# Response Regulator Receiver Protein and a Nanobody: Reading an Interface Through Substitutions

The target is a response regulator receiver protein from *Rhizorhabdus wittichii*.

Target sequence: MTADLTPSARILIVEDNVAVARSLEILLTYLGHRCAATASAEEAERLDHQLFDLALVDILLPGASGLALADRIAARRPGIGIILMTGSPAHLHHPVAGFRRVLLKPFRPRELEEAIAHALRQRRRVEERRLAPLR

Starting nanobody, numbered sequentially along the chain: QVKLQESGGGLVQPGGSLRLSCASSVPLSRINDFGWYRQAPGKQRELVAGINRGGKTYYADSVKGRFTISRDDAKNTVFLQMNSLTTEDTAVYYCNAIVYRGRIIDVYWGQGTQVTVSS

Predicted starting complex, target first:
């Protein structure tokens, strides 16, 4: 019944499919997170990224690259967790820079929970390194 | 977490050979797919060769018959043997590792090793 001890997070959702975005909002809210859903890269760009701990970004967005958007978000909000989503395995074979965590749609609620938990753990390690004592 | 370290790059004449190594921080049995990619200046990173957990290999058309990917599970290392090199093979070569857990896919990259083919 009760989910893992995953901490509550503020999550930006970038997903142009309205039904998918709504389902994600409902699930993430049930899991104890706060969400803001946007349907385009332009809408996501207008938000203050400092308000978020994680961004859940569809790789394919109308008129834009979700990969490029995720990179820009991470530059503006260092330490934000990034989780990419795609419905097509073909995107896994296209070269992308750096580390990527990708969630294949459709995914089960547990798989989303796991991806979020991992992203939050990695985010804490980044924050800890920034705050480590100088020697 | 999977850490990958490439080695074996360098300067070689056309027609020469190099062997690249990719050392994994974890047993290769924990990884579903390995790949070698390359990126020439101003170009996108492209797949060169891949090998899955079962030993099945894949090659880009441009390297078939010249390059061989292999794995040594005892050494936690994946290799790329590159023969009959041409200047078109000049690039930074990267290895990657792909781990599947259901619908969650993690892709890890090494830092890269430079291969320069020049007379």

Every structure here is a computed model, and every verdict on binding comes from a score predicted for the interface, not from an experiment.

## CDR3 beside target residues 100–107

The first variant, Y100K + G102S + V107L, changes three CDR3 positions of the starting nanobody. It is expected to be a stronger binder than the start, and becomes the reference. Binder residue 100 has no steady target contact before or after. At 102, glycine only grazes target Glu111, whereas serine hydrogen-bonds to it. Leu107 keeps the backbone pairing that Val107 made with target Arg100, and the unchanged Ile104 now also packs against target Leu103. The serine hydroxyl probably helps, since it offers Glu111 a polar partner, but the three substitutions were not separated.

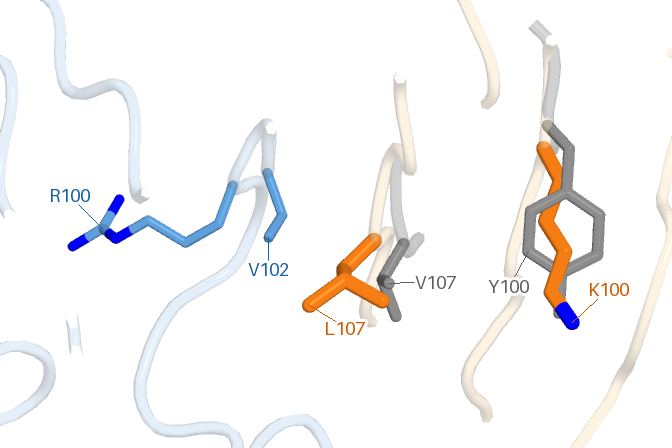
Close-up of V107L and Y100K, with the old side chains in gray, the new ones in orange, and target residues Arg100 and Val102 in blue. Here and below, any dashes link polar atoms that lie close in one sampled model; only those that persist from model to model count as bonds in the text.

The next variant carries R103V + L107D + Y108N. It ranks far lower than the reference, which stays in place, and the model finds no placement it trusts. In the reference, the Arg103 side chain hydrogen-bonds to the backbone of target Leu104, Lys105 and Pro106 and packs on Leu104, Phe107 and Glu111. Leu107 pairs through its backbone with target Arg100, and Tyr108 stacks against target Phe99. A likely contributor is that valine's side chain cannot form hydrogen bonds as arginine's does.

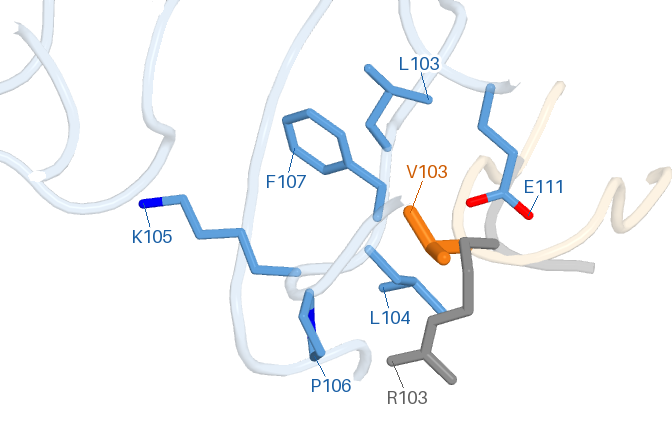
Close-up of R103V, laid onto the earlier design's pose, with target residues Leu103 to Phe107 and Glu111.

S102H + R103M + I105E touches three neighboring positions. In silico it underperforms the reference by a wide margin, again without a reliable pose, and is not carried forward. The reference has Ser102 bonded to target Glu111, Arg103 in its network of hydrogen bonds, and Ile105 packed on target Leu92 and Leu104 while its backbone pairs with Val102. Glutamate at 105 would bring a charge to a greasy site, which plausibly costs binding, though the other two substitutions may matter as much.

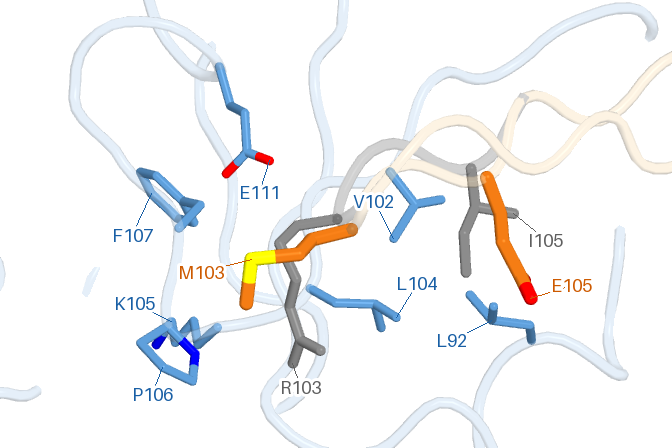
Close-up of R103M and I105E, laid onto the earlier design's pose, with target residues Leu92, Val102, Leu104 to Phe107 and Glu111.

## CDR3 around target Phe99 and Arg101

The variant I105R + D106T + L107F is expected to be a much weaker binder than the reference, which is kept. No confident arrangement emerges. What stood there before was Ile105 against target Leu92 and Leu104, Asp106 in a salt bridge with target Arg101 and packed on Phe99, and Leu107 paired with the backbone of target Arg100. Threonine has no charge with which to answer Arg101, a probable part of the loss.

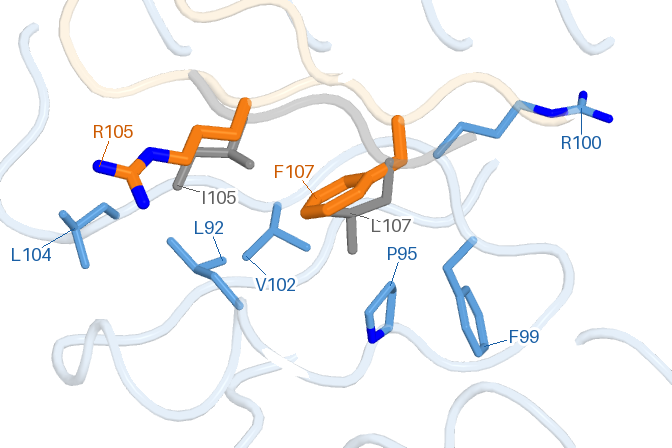
Close-up of L107F and I105R, with target residues Leu92, Pro95, Phe99, Arg100, Val102 and Leu104.

D106W + Y108M replaces two binder residues that both rest on target Phe99. The pair ranks far below the reference, which remains unchanged, and the predicted pose is not dependable. Asp106 also held the salt bridge to target Arg101. Tryptophan is neutral, so that charge pairing cannot form, and this may be one reason for the fall; the loss of the aromatic ring at 108 is not tested separately.

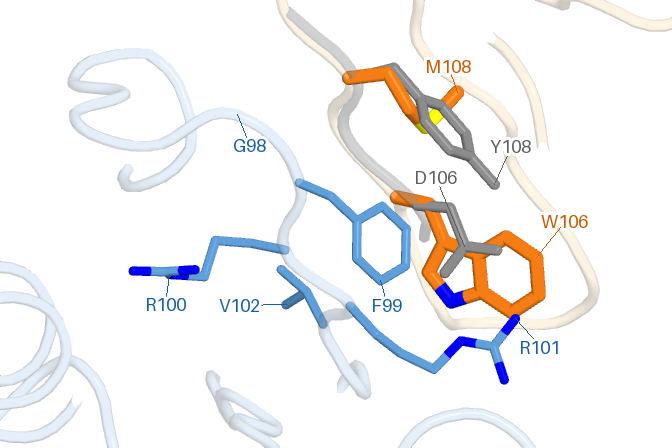
Close-up of D106W and Y108M, laid onto the earlier design's pose, with target residues Gly98 to Val102.

## CDR3 against target Leu103, Ala115 and His118

I104L + Y108W makes two conservative exchanges. The variant outperforms the reference in silico and replaces it. Ile104 packed on target Arg101, Leu103, Glu111 and Glu114; Leu104 keeps the first two and trades the glutamates for Ala115 and His118. Trp108 stays on target Phe99, as Tyr108 did. Elsewhere, binder Tyr37 now packs on target His93 and binder Arg101 on His118. There are losses too: binder Arg101 gives up its salt bridge with Glu114, and Arg103 gives up packing on Leu104 and a backbone hydrogen bond to Glu111. The leucine may gain by resting on less polar surface, but the two substitutions share the credit.

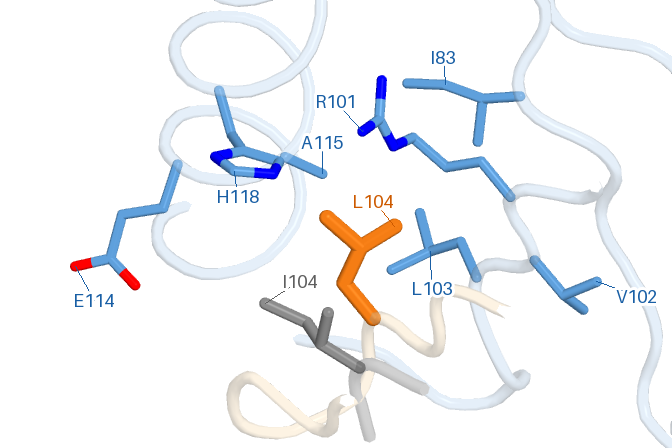
Close-up of I104L, with target residues Ile83, Arg101 to Leu103, Glu114, Ala115 and His118.

R103W + L104I + L107Y ranks much lower than this new reference, and is dropped. The model loses confidence in the pose. At stake were Arg103's hydrogen bonds to the target backbone, Leu104's packing on target Arg101, Leu103, Ala115 and His118, and Leu107's contacts with target Leu92 and Arg100. Tryptophan is bulkier than arginine and lacks its charge, which plausibly disrupts the site.

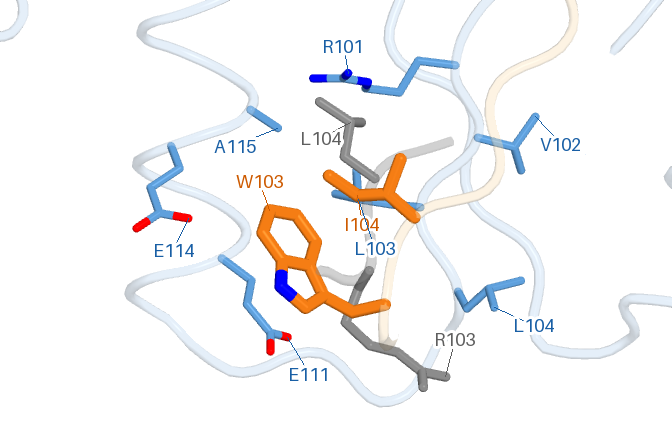
Close-up of R103W and L104I, with target residues Arg101 to Leu104, Glu111, Glu114 and Ala115.

With R103K + D106N + L107V, the variant is predicted to bind far more weakly than the reference, which stands. All three replacements resemble the originals, yet no trustworthy pose results. Asp106 in the reference bridges to target Arg101, hydrogen-bonds to His118 and packs on Phe99. Asparagine has a similar shape but no charge, so a lost salt bridge is a reasonable suspect, alongside the changes at 103 and 107.

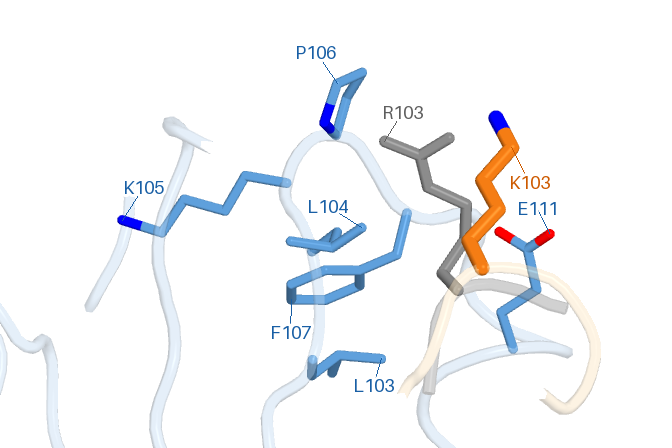
Close-up of R103K, laid onto the earlier design's pose, with target residues Leu103 to Phe107 and Glu111.

R103N + L104I + W108Y underperforms in silico by a large margin, leaving the reference as it was. Here the binding pose survives, so the contacts can be compared. Asn103 keeps the backbone pairing with target Leu104 and a side-chain bond to the backbone of Pro106, and adds one to Glu111, but it loses Phe107 and the backbone of Leu104 and Lys105. Ile104 holds target Arg101 and touches Glu114, giving up Leu103, Ala115 and His118. Tyr108 still covers Phe99. Binder Arg101 leaves His118 and sits near target Arg101, a like charge. Binder Leu107 also comes off Leu92, while framework residues Tyr37 and Trp109 shift to Pro95 and Gly98. Asparagine is shorter than arginine, which probably explains its smaller reach.

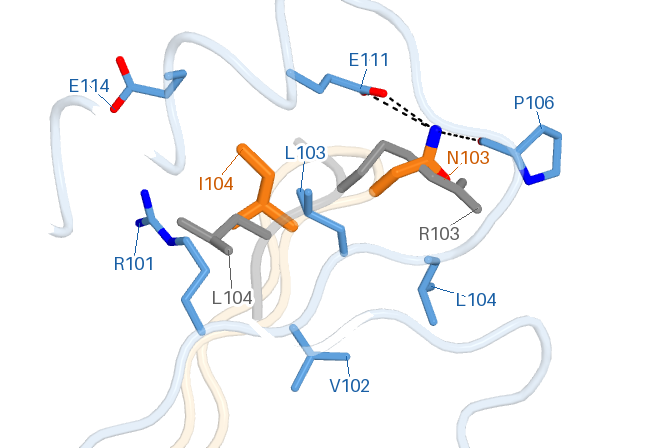
Close-up of R103N and L104I, with target residues Arg101 to Leu104, Pro106, Glu111 and Glu114.

## Binder positions 101 to 107

R101G + S102R + D106E is expected to bind far less well than the reference, which is retained. No pose is convincing. Binder Arg101 had packed on target His118, Ser102 had bonded to Glu111, and Asp106 had engaged Phe99, Arg101 and His118. Glycine has no side chain to offer His118, a plausible cost. Glutamate keeps the negative charge at 106 but is longer, and its own effect is hidden by its companions.

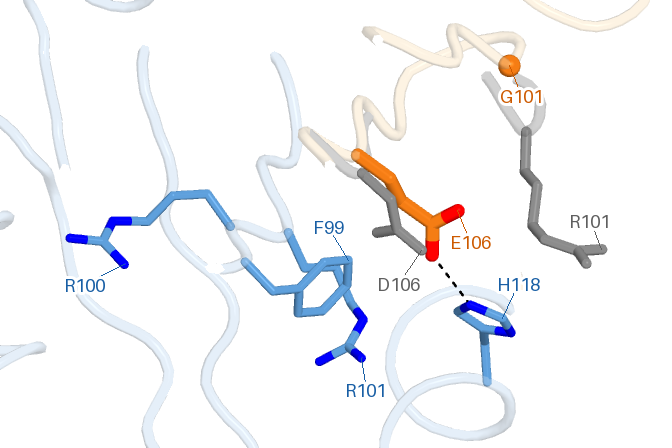
Close-up of D106E and R101G, with target residues Phe99 to Arg101 and His118.

The variant R103Y + D106H + L107I falls far below the reference in the predicted ranking, and is set aside. The pose is again unreliable. The exchanged residues supplied hydrogen bonds to the target backbone (Arg103), the salt bridge to target Arg101 (Asp106), and packing on Leu92 and Arg100 (Leu107). Histidine cannot supply aspartate's negative charge, which likely hurts next to an arginine.

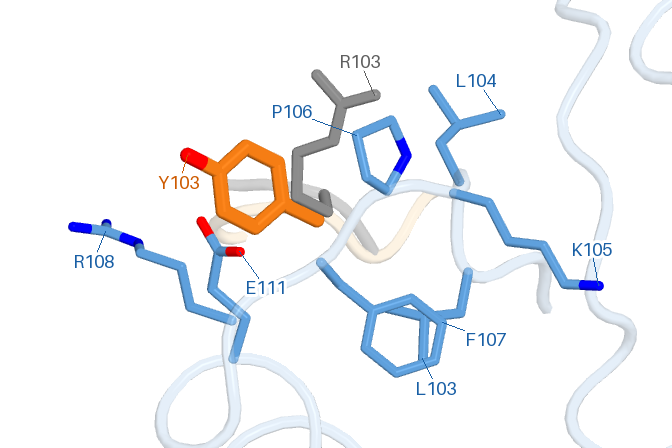
Close-up of R103Y, laid onto the earlier design's pose, with target residues Leu103 to Arg108 and Glu111.

L104M + L107I exchanges two greasy residues for others. It ranks far lower than the reference, which holds its place. The contact changes are modest: Met104 keeps target Arg101, Ala115 and His118 but loses Leu103, while Ile107 keeps Leu92 and the backbone pairing with Arg100 but no longer packs on Arg100. The unchanged Arg103 drops its hydrogen bond to the backbone of Lys105. These losses point the right way, but do not account for so large a fall.

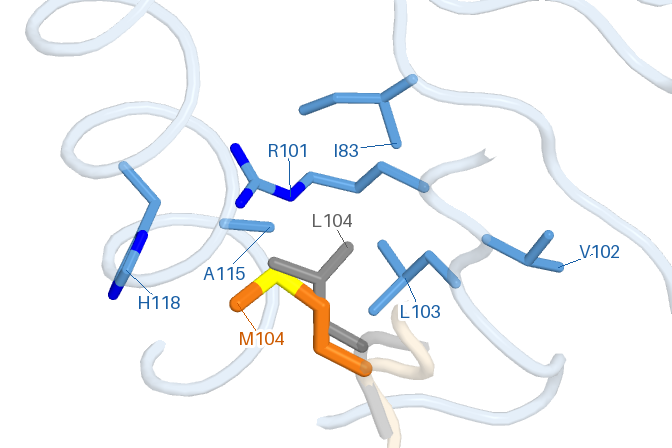
Close-up of L104M, with target residues Ile83, Arg101 to Leu103, Ala115 and His118.

## CDR2 and the start of CDR3

R53N + Y58N + I98Q places polar, uncharged residues at two CDR2 positions and one early in CDR3. The variant is predicted to be a stronger binder than the reference and takes over that role. None of the three positions has a steady target contact, before or after. The contacts therefore offer no explanation, and nothing shows which substitution matters.

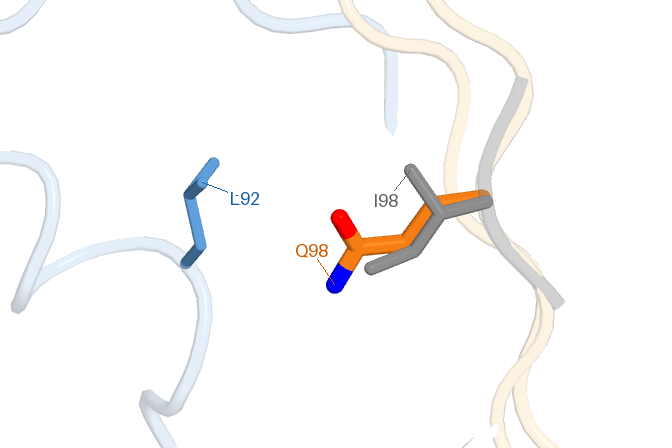
Close-up of I98Q, with target residue Leu92.

## The center of CDR3

R101S + R103K + I105W ranks lower than the reference, a plain drop, and is not adopted. Ser101 loses binder Arg101's packing on target His118. Lys103 keeps the backbone pairing with target Leu104, the side-chain bond to the backbone of Pro106, and packing on Phe107 and Glu111, but not the packing on Leu104. Trp105 still pairs with Val102 and packs on Leu104, but exchanges Leu92 for Pro89. Serine is probably too short to replace arginine at His118; how the loss divides among the three is unknown.

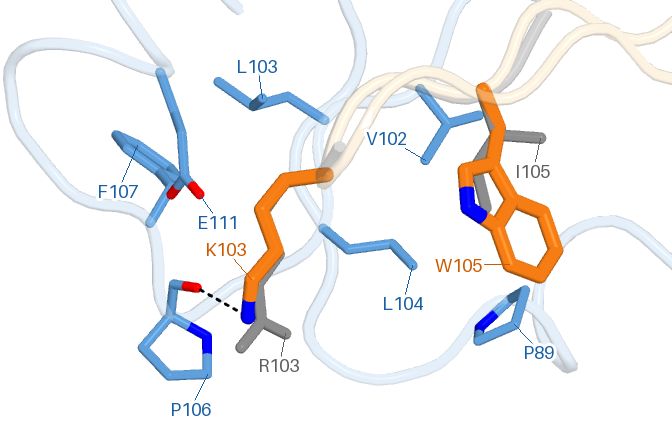
Close-up of R103K and I105W, with target residues Pro89, Val102 to Leu104, Pro106, Phe107 and Glu111.

R101Y + L104F + L107W introduces three aromatic residues. Computed binding is far weaker than for the reference, which is unchanged, and no pose is credible. The replaced residues packed on target His118 (Arg101), on Arg101, Leu103, Ala115 and His118 (Leu104), and on Leu92 and Arg100 (Leu107). Added bulk at sites fitted by leucine is a likely problem.

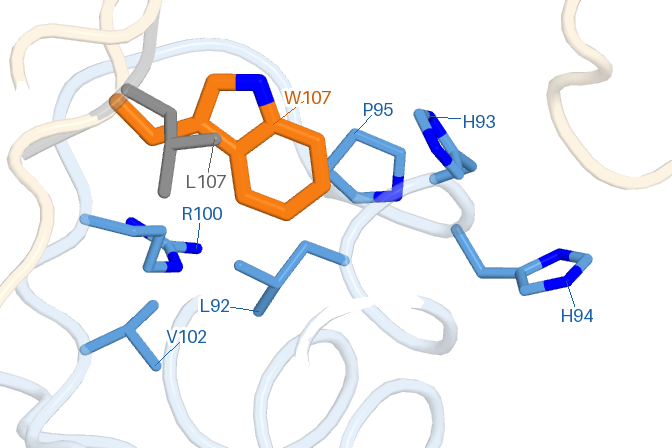
Close-up of L107W, with target residues Leu92 to Pro95, Arg100 and Val102.

L104F + D106A also underperforms the reference in silico by a wide margin, and the reference continues. The pose cannot be relied on. Leu104 had its four-residue packing site, and Asp106 its salt bridge to target Arg101 and hydrogen bond to His118. Alanine can make neither polar contact, a probable factor, with phenylalanine's part unresolved.

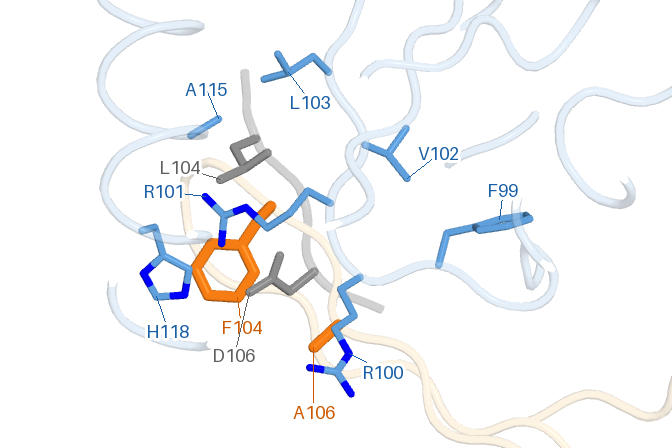
Close-up of L104F and D106A, with target residues Phe99 to Leu103, Ala115 and His118.

S102K + R103K + L104T is expected to be a much weaker binder than the reference, and is not kept. The pose holds, but contacts thin out. Lys102 gives up the hydrogen bond to target Glu111 for a glancing touch on Leu104. Lys103 keeps its backbone pairing and its bond to the Pro106 backbone, but packs only on Glu111. Thr104 retains target Arg101 and Leu103 and loses Ala115 and His118. Binder Arg101 also leaves His118 for the neighborhood of target Arg101, Tyr37 comes off His93, and Asp106 loses its bond to His118. Threonine is smaller and more polar than leucine, which may explain the poorer packing at 104.

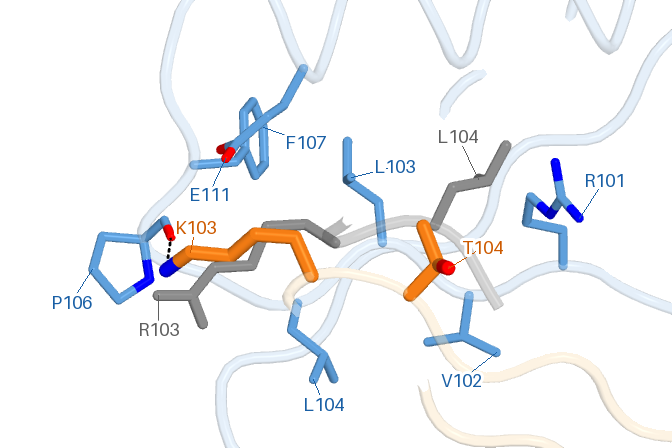
Close-up of R103K and L104T, with target residues Arg101 to Leu104, Pro106, Phe107 and Glu111.

## The complete interface

The best design overall is the last reference, combining Y100K + G102S + V107L, I104L + Y108W and R53N + Y58N + I98Q. It ranks far higher than the starting nanobody, with a confidently predicted interface.

Final design: QVKLQESGGGLVQPGGSLRLSCASSVPLSRINDFGWYRQAPGKQRELVAGINNGGKTNYADSVKGRFTISRDDAKNTVFLQMNSLTTEDTAVYYCNAQVKRSRLIDLWWGQGTQVTVSS

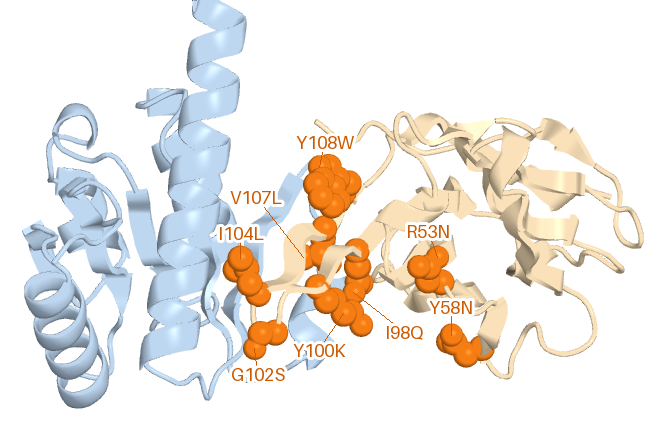
The whole final complex, with the target in pale blue, the binder in pale orange, and side chains that differ from the start as orange spheres.

## What this target wants from a binder

The predictions favor a CDR3 that pairs with the target's backbone from Arg100 to Leu104 while its side chains meet quite different needs. Most substitutions came in groups, so these are preferences, not isolated effects.

Binder position 103 favors arginine, long and able to hydrogen-bond to the target backbone near Pro106. Every group that replaced it ranked lower, even those with lysine, which kept part of the network. Position 106 favors aspartate, facing target Arg101 and His118. Neutral replacements all appeared in losing groups, and so did glutamate, so negative charge alone may not be enough.

Positions 104, 105 and 107 favor medium-sized greasy side chains: leucine at 104 against Leu103, Ala115 and His118, isoleucine at 105 against Leu92 and Leu104, and leucine at 107 against Leu92 and Arg100. Charged, polar or bulky aromatic residues are best avoided here, and even close relatives of leucine at 104 and 107 appeared only in losing groups once leucine was in place. Position 108 favors an aromatic ring over target Phe99, with tryptophan in the best design.

At 102, small serine suits Glu111; histidine, arginine and lysine all came with large losses, so a basic residue opposite that acid is no safe bet. At 101, arginine packing on His118 looks preferable to glycine, serine or tyrosine. Framework residues Tyr37, Arg45 and Trp109 add contacts around His93 to Gly98 but were never varied. Finally, positions 53, 58, 98 and 100 accept polar or charged residues in the best design without touching the target, and the contacts do not say why they might help.